# A minibinder against the UPF0102 protein Dtox_1218

The starting design is a 65-residue minibinder, one strand followed by two helices, set against the UPF0102 protein Dtox_1218 from Eubacteriales. Every structure and binding effect described here is computed, and none is measured in a laboratory.

Target, possibly one domain of the full protein: MTVKKQLLGRLGESVAARYLYSKGFIIIHQNFRCRLGEIDIIAREKGVTVFVEVRSRCGSSYGLPQESVVIKKQVKLRKLAQYYIARYALTGDFRFDVVAVMFEQDNSIKLIEHFRNAF

Starting design: DVTVERKEFDPKASAEIAFDFLLQLRYEEIPKDFSPEERKEVAEFMKEIARLARKNGMAFLLAVQ

Predicted starting complex, target first:
């Protein structure tokens, strides 16, 4: 992965966090990392802990983000969430969301799609 | 159930977010072990974002051209 692609991914995660904040989410962690991998955003909405996968795209094609998150990634994210829940002794309800950020070729933001309960 | 919310961004709002990110990147130190090619990629990305900000009327002085 090139540095430019990494920077675009970071921009997408910042966009997603600001979007969720504007919708009343409380952002708990961004880029949580452990030996199992990483979680893009961990947030709370109305007492529910939400694990968020951010997908960044450049171009004009639309996809269904929940369908484009490969099953391997979904399984890995569930394992990461279990680790996080145990590590911080969290209780209550949990869910997984996807936020898709679409950029124009000039790196401006065209569209954001937020899929609640994506998997 | 899966629910979907969609938001289209206007050019000014998009530029404001990108500009805030540019300021964050300028605050961060570039890792000393970045290759010359990697440093060039960062500089070009910063120039692209600065160009976007200027195109949308954000008249700030930037070190990156």
């Amino acid at each position: 992965m090139t540095v430019k692609k990494q920077l675009l991914g970071r921009l997408g995660e910042s966009v997603a966090a600001r979007y969720l904040y504007s919708k009343g989410f409380i952002i708990i962690h961004q880029n949580f990392r452990c030996r199992l991998g990483e979680i893009d955003i961990i947030a709370r909405e109305k007492g529910v802990t939400v694990f968020v996968e951010v997908r960044s795209r450049c171009g004009s094609s639309y996809g269904l983000p929940q369908e484009s998150v490969v099953i391997k990634k979904q399984v890995k994210l569930r394992k990461l969430a279990q680790y996080y829940i145990a590590r911080y002794a969290l209780t209550g309800d949990f869910r997984f969301d996807v936020v898709a950020v679409m950029f124009e070729q000039d790196n401006s933001i065209k569209l954001i799609e937020h899929f609640r309960n994506a998997f | 159930d899966v629910t979907v919310e969609r938001k289209e961004f206007d050019p000014k709002a998009s530029a404001e977010i990108a500009f805030d990110f540019l300021l964050q990147l300028r605050y961060e130190e570039i890792p000393k072990d970045f290759s010359p090619e990697e440093r060039k990629e960062v500089a070009e990305f910063m120039k692209e974002i600065a160009r976007l900000a200027r195109k949308n009327g954000m008249a700030f002085l930037l070190a990156v051209q």

The binder's strand pairs backbone to backbone with the target strand running from K110 to R116. Its first helix lays I17, F21 and L25 along the target's N-terminal helix, while D20 and E28 form salt bridges with target R18 and R10. Its second helix reaches the tip of that target helix, around V3 and K4, and the target loop holding N107 and S108.

Each step makes one or more substitutions in the parent, the best design so far, and is judged against it.

## 1. D to A at position 1

The binder with D to A at position 1 is predicted to bind about as well as the parent. Aspartate and alanine alike only graze target R116 and N117, so the terminal side-chain charge appears to contribute little. The parent stands.

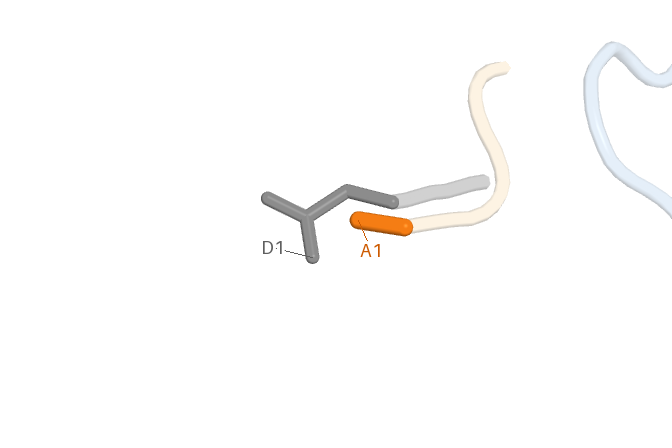
D to A at position 1, with the old side chain gray and the new one orange; target residues, blue in close-ups, are too distant to be drawn here. These views use one predicted model apiece and draw its polar contacts as dashes; the discussion ignores those that don't recur across predictions.

## 2. N to Q at position 56

Were the binder to take on N to Q at position 56, the predicted result would be improved binding. Neither amide, on the second helix, keeps steady contact with the target, but nearby binder L52 now also rests against target D106 and N107. Glutamine suits helices better than asparagine and may help seat this one. The variant becomes the parent.

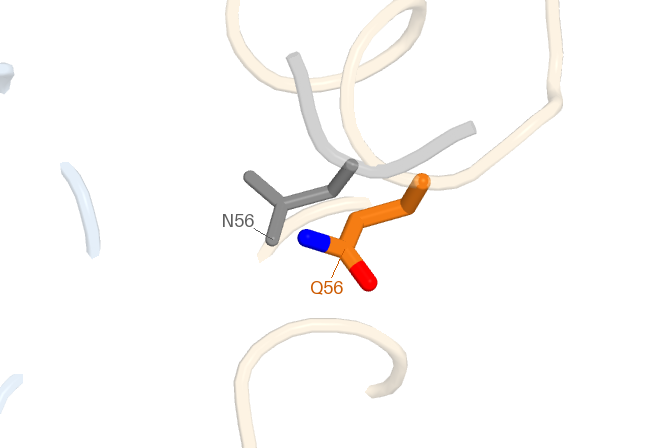
N to Q at position 56, with no target residue near enough to draw.

## 3. S to I at position 14, L to T at position 52

For S to I at position 14 with L to T at position 52, predicted binding is sharply down. No reliable pose emerges. In the parent, S14 of the first helix hydrogen-bonds to the backbone of target I109, which an isoleucine side chain cannot do, and L52 covers target D106 to S108, a long reach for threonine. Either change could be responsible, and neither is kept.

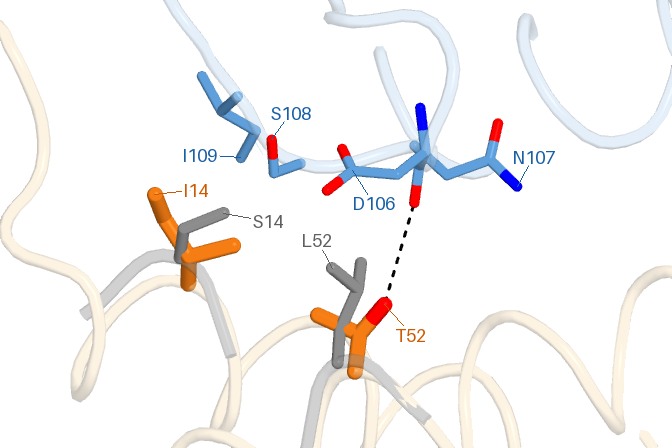
S to I at position 14 and L to T at position 52, beside target D106, N107, S108 and I109.

## 4. E to S at position 48

With E to S at position 48, the binder is predicted to bind more strongly than the parent. This second-helix residue gives up its salt bridge with target K4 but retains a hydrogen bond to target N107, while binder L52 slips off N107. Exposed salt bridges often yield little, and a short hydroxyl side chain may bond to N107 at less cost in flexibility. The serine is carried forward.

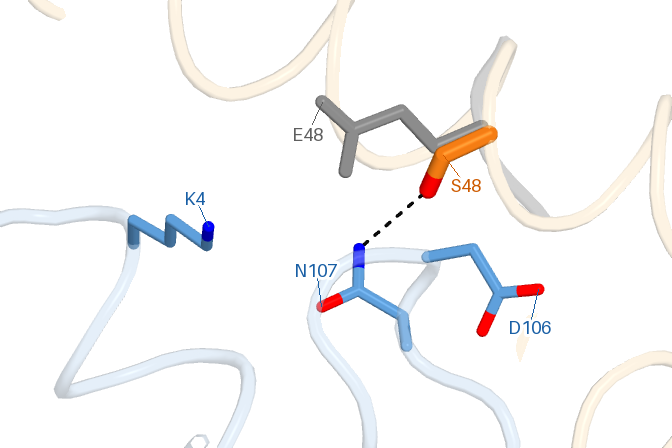
E to S at position 48, beside target K4, D106 and N107.

## 5. E to D at position 5, E to P at position 8, E to Q at position 28

Taking on E to D at position 5, E to P at position 8 and E to Q at position 28 would bring a large predicted loss of binding. The complex cannot be modelled with confidence. Aspartate shortens the side chain that pairs with target K23, proline disfavors the strand where E8 brushes target K110 and L111, and glutamine removes the charge facing target R10. These effects cannot be separated, and the parent remains.

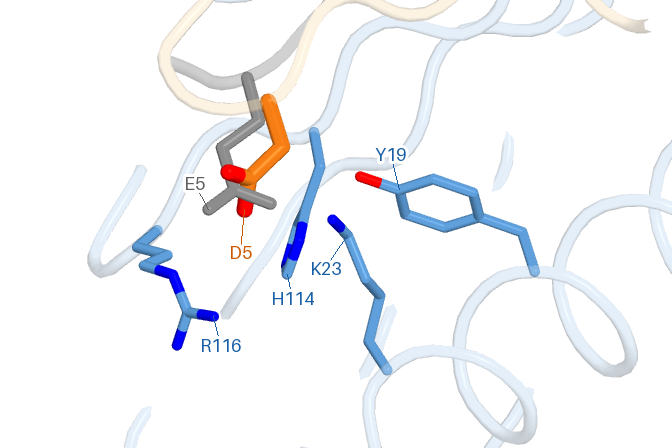
E to D at position 5, beside target Y19, K23, H114 and R116.

## 6. V to E at position 2, E to H at position 41

The prediction for V to E at position 2 with E to H at position 41 is that binding falls steeply. Binder V2 lies against target F115 and A118, whereas glutamate only skims target R116 to A118. On the second helix, E41 hydrogen-bonds to the backbone of target V3 and K4; histidine merely touches V3. A carboxylate suits the free amide groups at a helix's start, so the lost cap may matter, as may the lost nonpolar contact. Both substitutions are dropped.

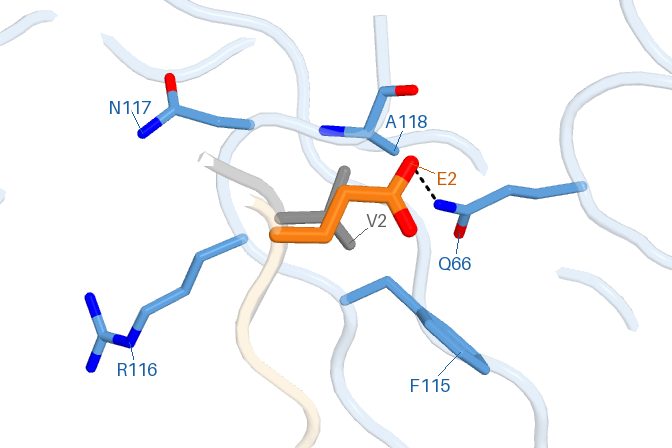
V to E at position 2, with target Q66, F115, R116, N117 and A118.

## 7. D to Q at position 1, F to Y at position 34, A to N at position 63

The binder with D to Q at position 1, F to Y at position 34 and A to N at position 63 is expected to bind better than the parent. Residue 1 still grazes target R116 and N117, the loop aromatic at 34 still meets target V3, and residue 63 has no lasting target contact. The contacts do not explain the gain or assign it to one substitution. All three pass into the new parent.

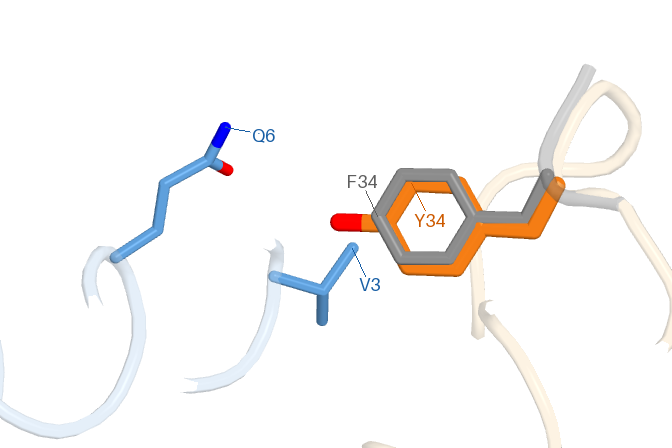
F to Y at position 34, beside target V3 and Q6.

## 8. Y to L at position 34

Were Y to L made at position 34, modelled binding would weaken. Leucine scarcely reaches target V3, on which tyrosine rests. Binder E41 also loses its packing against V3, and binder E5 its hydrogen bond to target Y19. The broad ring seems to cover the helix tip better than a branched aliphatic group, and tyrosine stays.

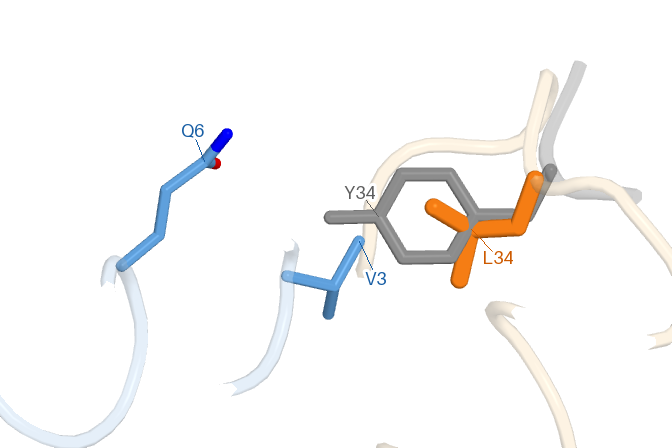
Y to L at position 34, beside target V3 and Q6.

## 9. R to E at position 6

For R to E at position 6, predicted binding is far down. Arginine lies across target L111 and E113 and forms a salt bridge with the latter; glutamate keeps only L111. Like charges probably unsettle the paired strands: binder F9 and S14 lose their bonds to the backbone of target K110 and I109, and binder K7 leaves target Y19. A new salt bridge between binder E16 and target R18 does not compensate. Arginine is retained.

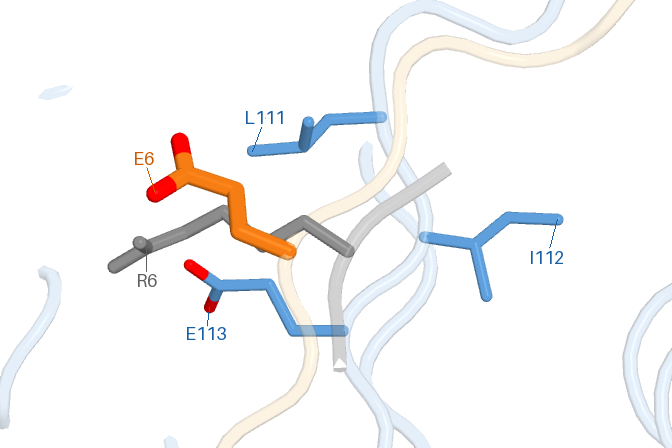
R to E at position 6, beside target L111, I112 and E113.

## 10. I to D at position 49

With I to D at position 49, the binder is predicted to bind far more weakly, and its placement becomes uncertain. This second-helix isoleucine has only glancing contact with target L11 and N107. It may chiefly support the binder's hydrophobic core, where a charge would be costly. The parent is unchanged.

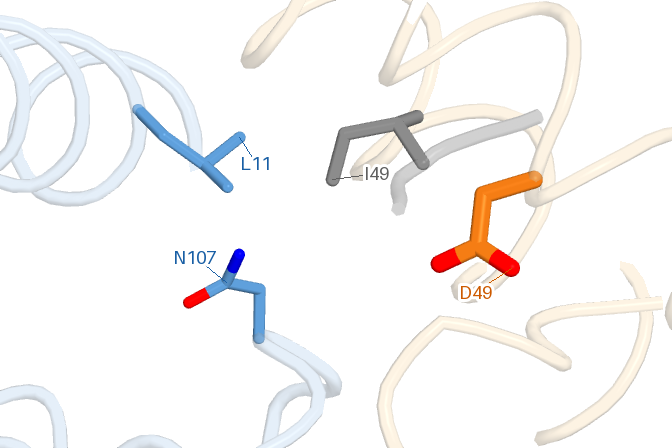
I to D at position 49, laid onto the parent's pose, with target L11 and N107.

## 11. F to V at position 9, F to T at position 45, L to N at position 52

Were the binder to adopt F to V at position 9, F to T at position 45 and L to N at position 52, the predicted loss of binding would be large. Valine preserves the contacts with target I109, K110 and I112. Threonine keeps target L7 but loses L8 and N107, and asparagine trades target S108 for a hydrogen bond to the D106 backbone.

Elsewhere, binder E41 loses its bond to the target V3 backbone, while binder E16 gains target R18 and binder V42 gains V3. Reduced nonpolar bulk is a plausible shared cause, though no substitution is isolated. None is kept.

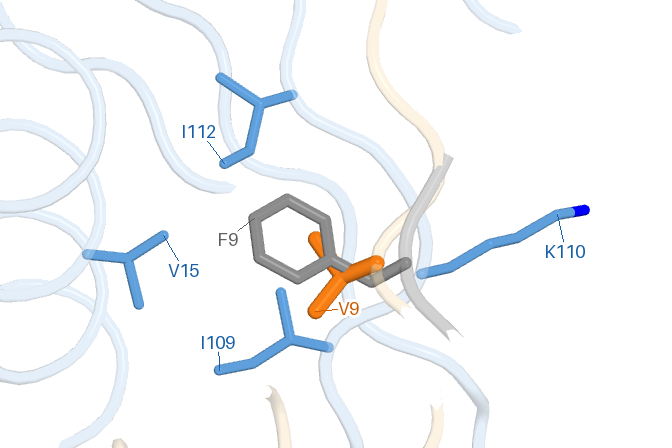
F to V at position 9, beside target V15, I109, K110 and I112.

## 12. E to S at position 5

The call for E to S at position 5 is a steep drop in predicted binding. Serine preserves the backbone pairing with target H114 but forfeits the hydrogen bond to target Y19 and the salt bridges with K23 and R116. This basic patch appears to need a long acidic side chain, a reading also consistent with the aspartate of step 5. Glutamate stays.

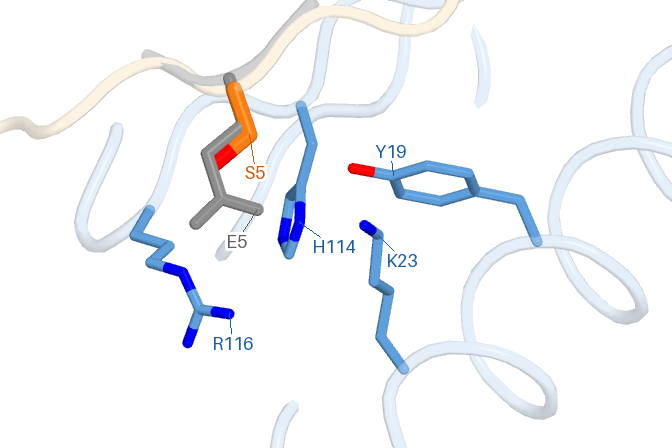
E to S at position 5, beside target Y19, K23, H114 and R116.

## 13. Y to D at position 34

The binder with Y to D at position 34 is a weaker predicted partner than the parent. Aspartate loses target V3 altogether. Binder P31 comes to touch target Q6, but binder L25 and E41 lose their packing on target L7 and V3. Together with the leucine result, this suggests a preference for an aromatic ring, and tyrosine is again retained.

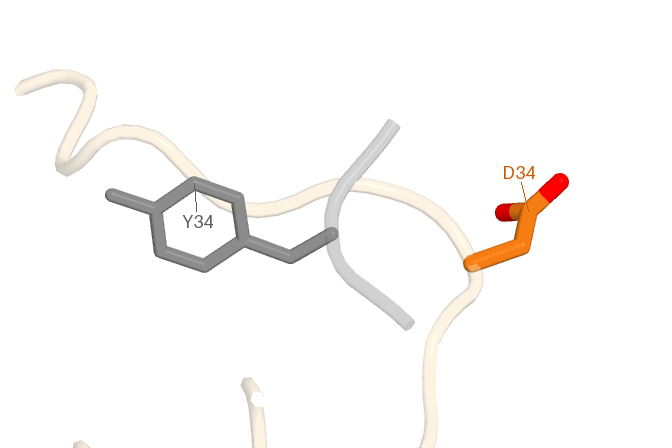
Y to D at position 34, with the parent laid onto the variant's pose and no target residue near enough to draw.

## 14. V to N at position 42

Taking on V to N at position 42 would leave predicted binding essentially unchanged. Valine, on the second helix, sits against target L7, whereas asparagine only brushes V3 and L7. The contact seems dispensable, perhaps because binder L25 and F45 also cover L7. The parent stands.

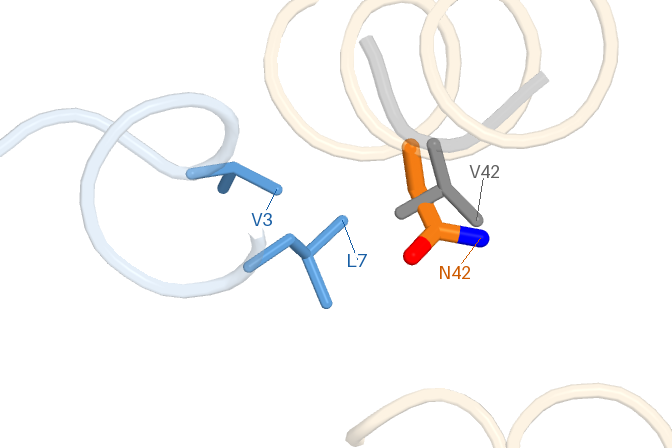
V to N at position 42, beside target V3 and L7.

## 15. K to N at position 7

For K to N at position 7, computed binding is sharply down. Asparagine keeps the packing on target Y19 and the backbone pairing with I112, and even adds a hydrogen bond to Y19. However, binder E5 loses its salt bridge with target K23, F9 its backbone bond to K110, and I17 its contact with I109, while L52 regains N107. Lysine's long aliphatic stem may fit the Y19 ring in a way that keeps the strand seated. It is retained.

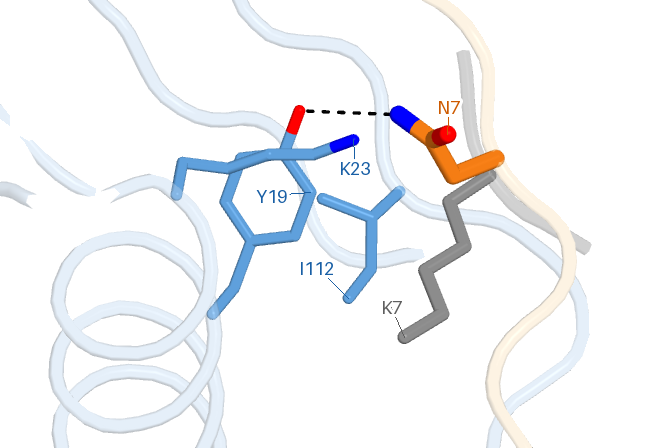
K to N at position 7, beside target Y19, K23 and I112.

## 16. A to G at position 18, K to A at position 40

With A to G at position 18 and K to A at position 40, the binder is predicted to bind more strongly. Glycine, in the first helix, gives up a faint contact with target L11; position 40, in the second, has no steady target contact before or after. Binder F9 gains target L111, while binder I17 loses V15 and L52 loses D106. A small repositioning may be involved, but the contacts offer no clear cause. Both substitutions are carried forward.

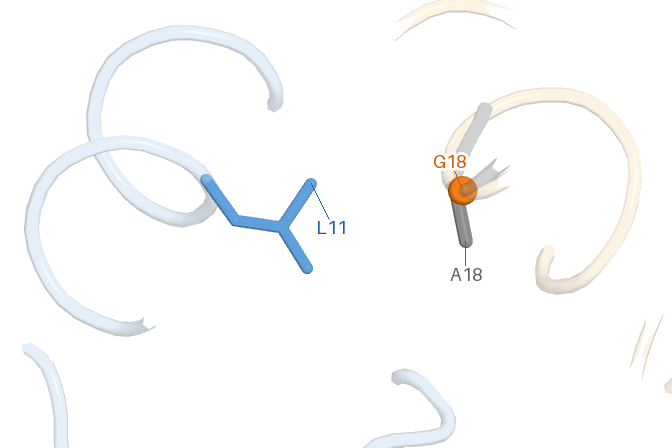
A to G at position 18, beside target L11.

## 17. P to T at position 31

Were the binder to take on P to T at position 31, predicted binding would fall greatly, with no dependable pose. The proline makes no sustained target contact. Its rigidity may shape the loop that presents binder E28 and Y34, and it stays.

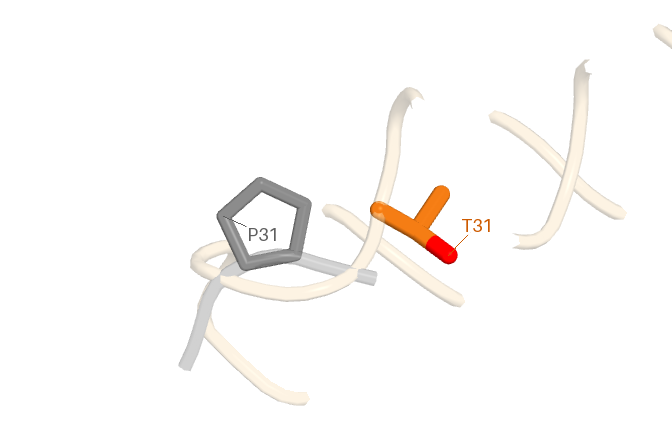
P to T at position 31, laid onto the parent's pose, with no target residue near enough to draw.

## 18. A to V at position 43

For A to V at position 43, predicted binding is again far down, and the binder has no trustworthy placement. The alanine has no regular contact with the target, so the cause is probably internal: β-branched valine may crowd or destabilize the second helix. The parent remains.

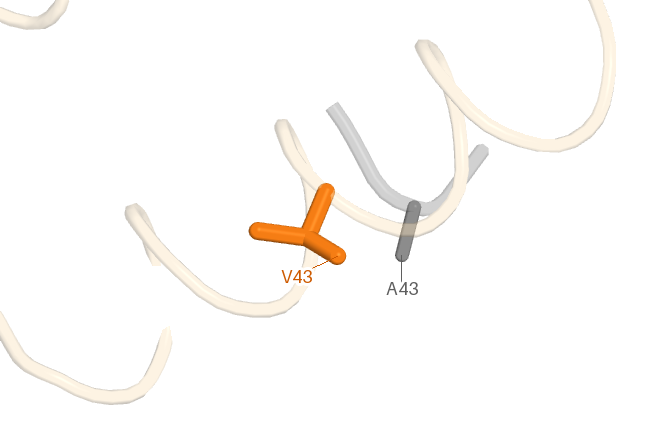
A to V at position 43, with no target residue near enough to draw.

## 19. V to W at position 4, F to H at position 21

The binder with V to W at position 4 and F to H at position 21 is predicted to bind much more weakly than the parent. No convincing pose is found. Tryptophan may be too bulky where binder V4 meets target F115, and histidine too polar where binder F21 lies on target R10 and L11. Their shares are unknown, and neither is kept.

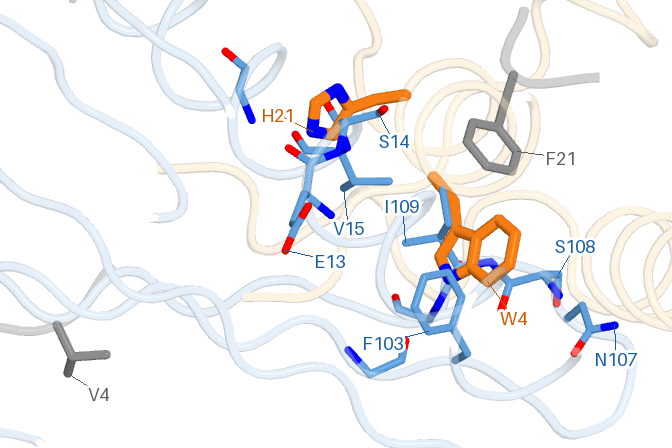
V to W at position 4 and F to H at position 21, laid onto the parent's pose, with target residues including S14, V15, F103 and I109.

## The final design

The best design is that of step 16, which has a confidently modelled interface and far better predicted binding than the start. It carries D to Q at position 1, A to G at 18, F to Y at 34, K to A at 40, E to S at 48, N to Q at 56 and A to N at 63.

Final sequence: QVTVERKEFDPKASAEIGFDFLLQLRYEEIPKDYSPEERAEVAEFMKSIARLARKQGMAFLLNVQ

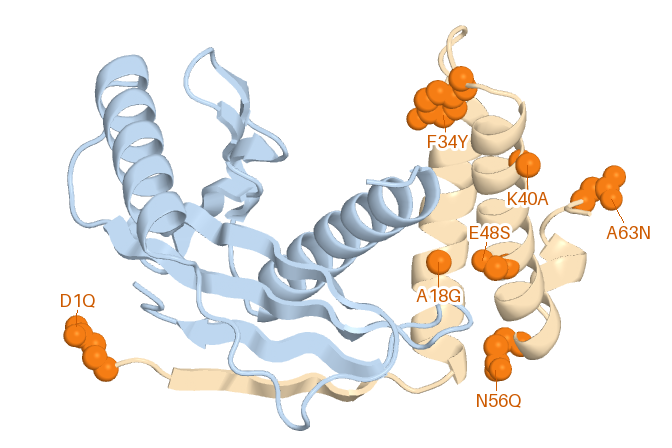
The final complex, with the target pale blue, the binder pale orange and the side chains that differ from the start as orange spheres.

## What the target asks of a binder

The predictions favor a strand paired with target K110 to R116. Single substitutions support a long acid at binder position 5 for target Y19 and R116, arginine at 6 opposite E113, and lysine at 7 along Y19. Along the target's N-terminal helix and neighboring loop, they favor an aromatic at 34 over V3 and a small hydroxyl at 48 beside N107.

Other contacts are probably worth preserving, although they are changed only in combination or not at all. Binder V4, F9, I17, F21, L25, F45 and L52 supply nonpolar packing, S14 and E41 bond to exposed target backbone, and D20 and E28 meet target R18 and R10.

The predictions disfavor an acid facing target E113, short polar residues at binder positions 5 and 7, and a charge at 49. They also favor keeping binder P31 and A43, which lack steady target contacts but appear to maintain the shape that presents the interface.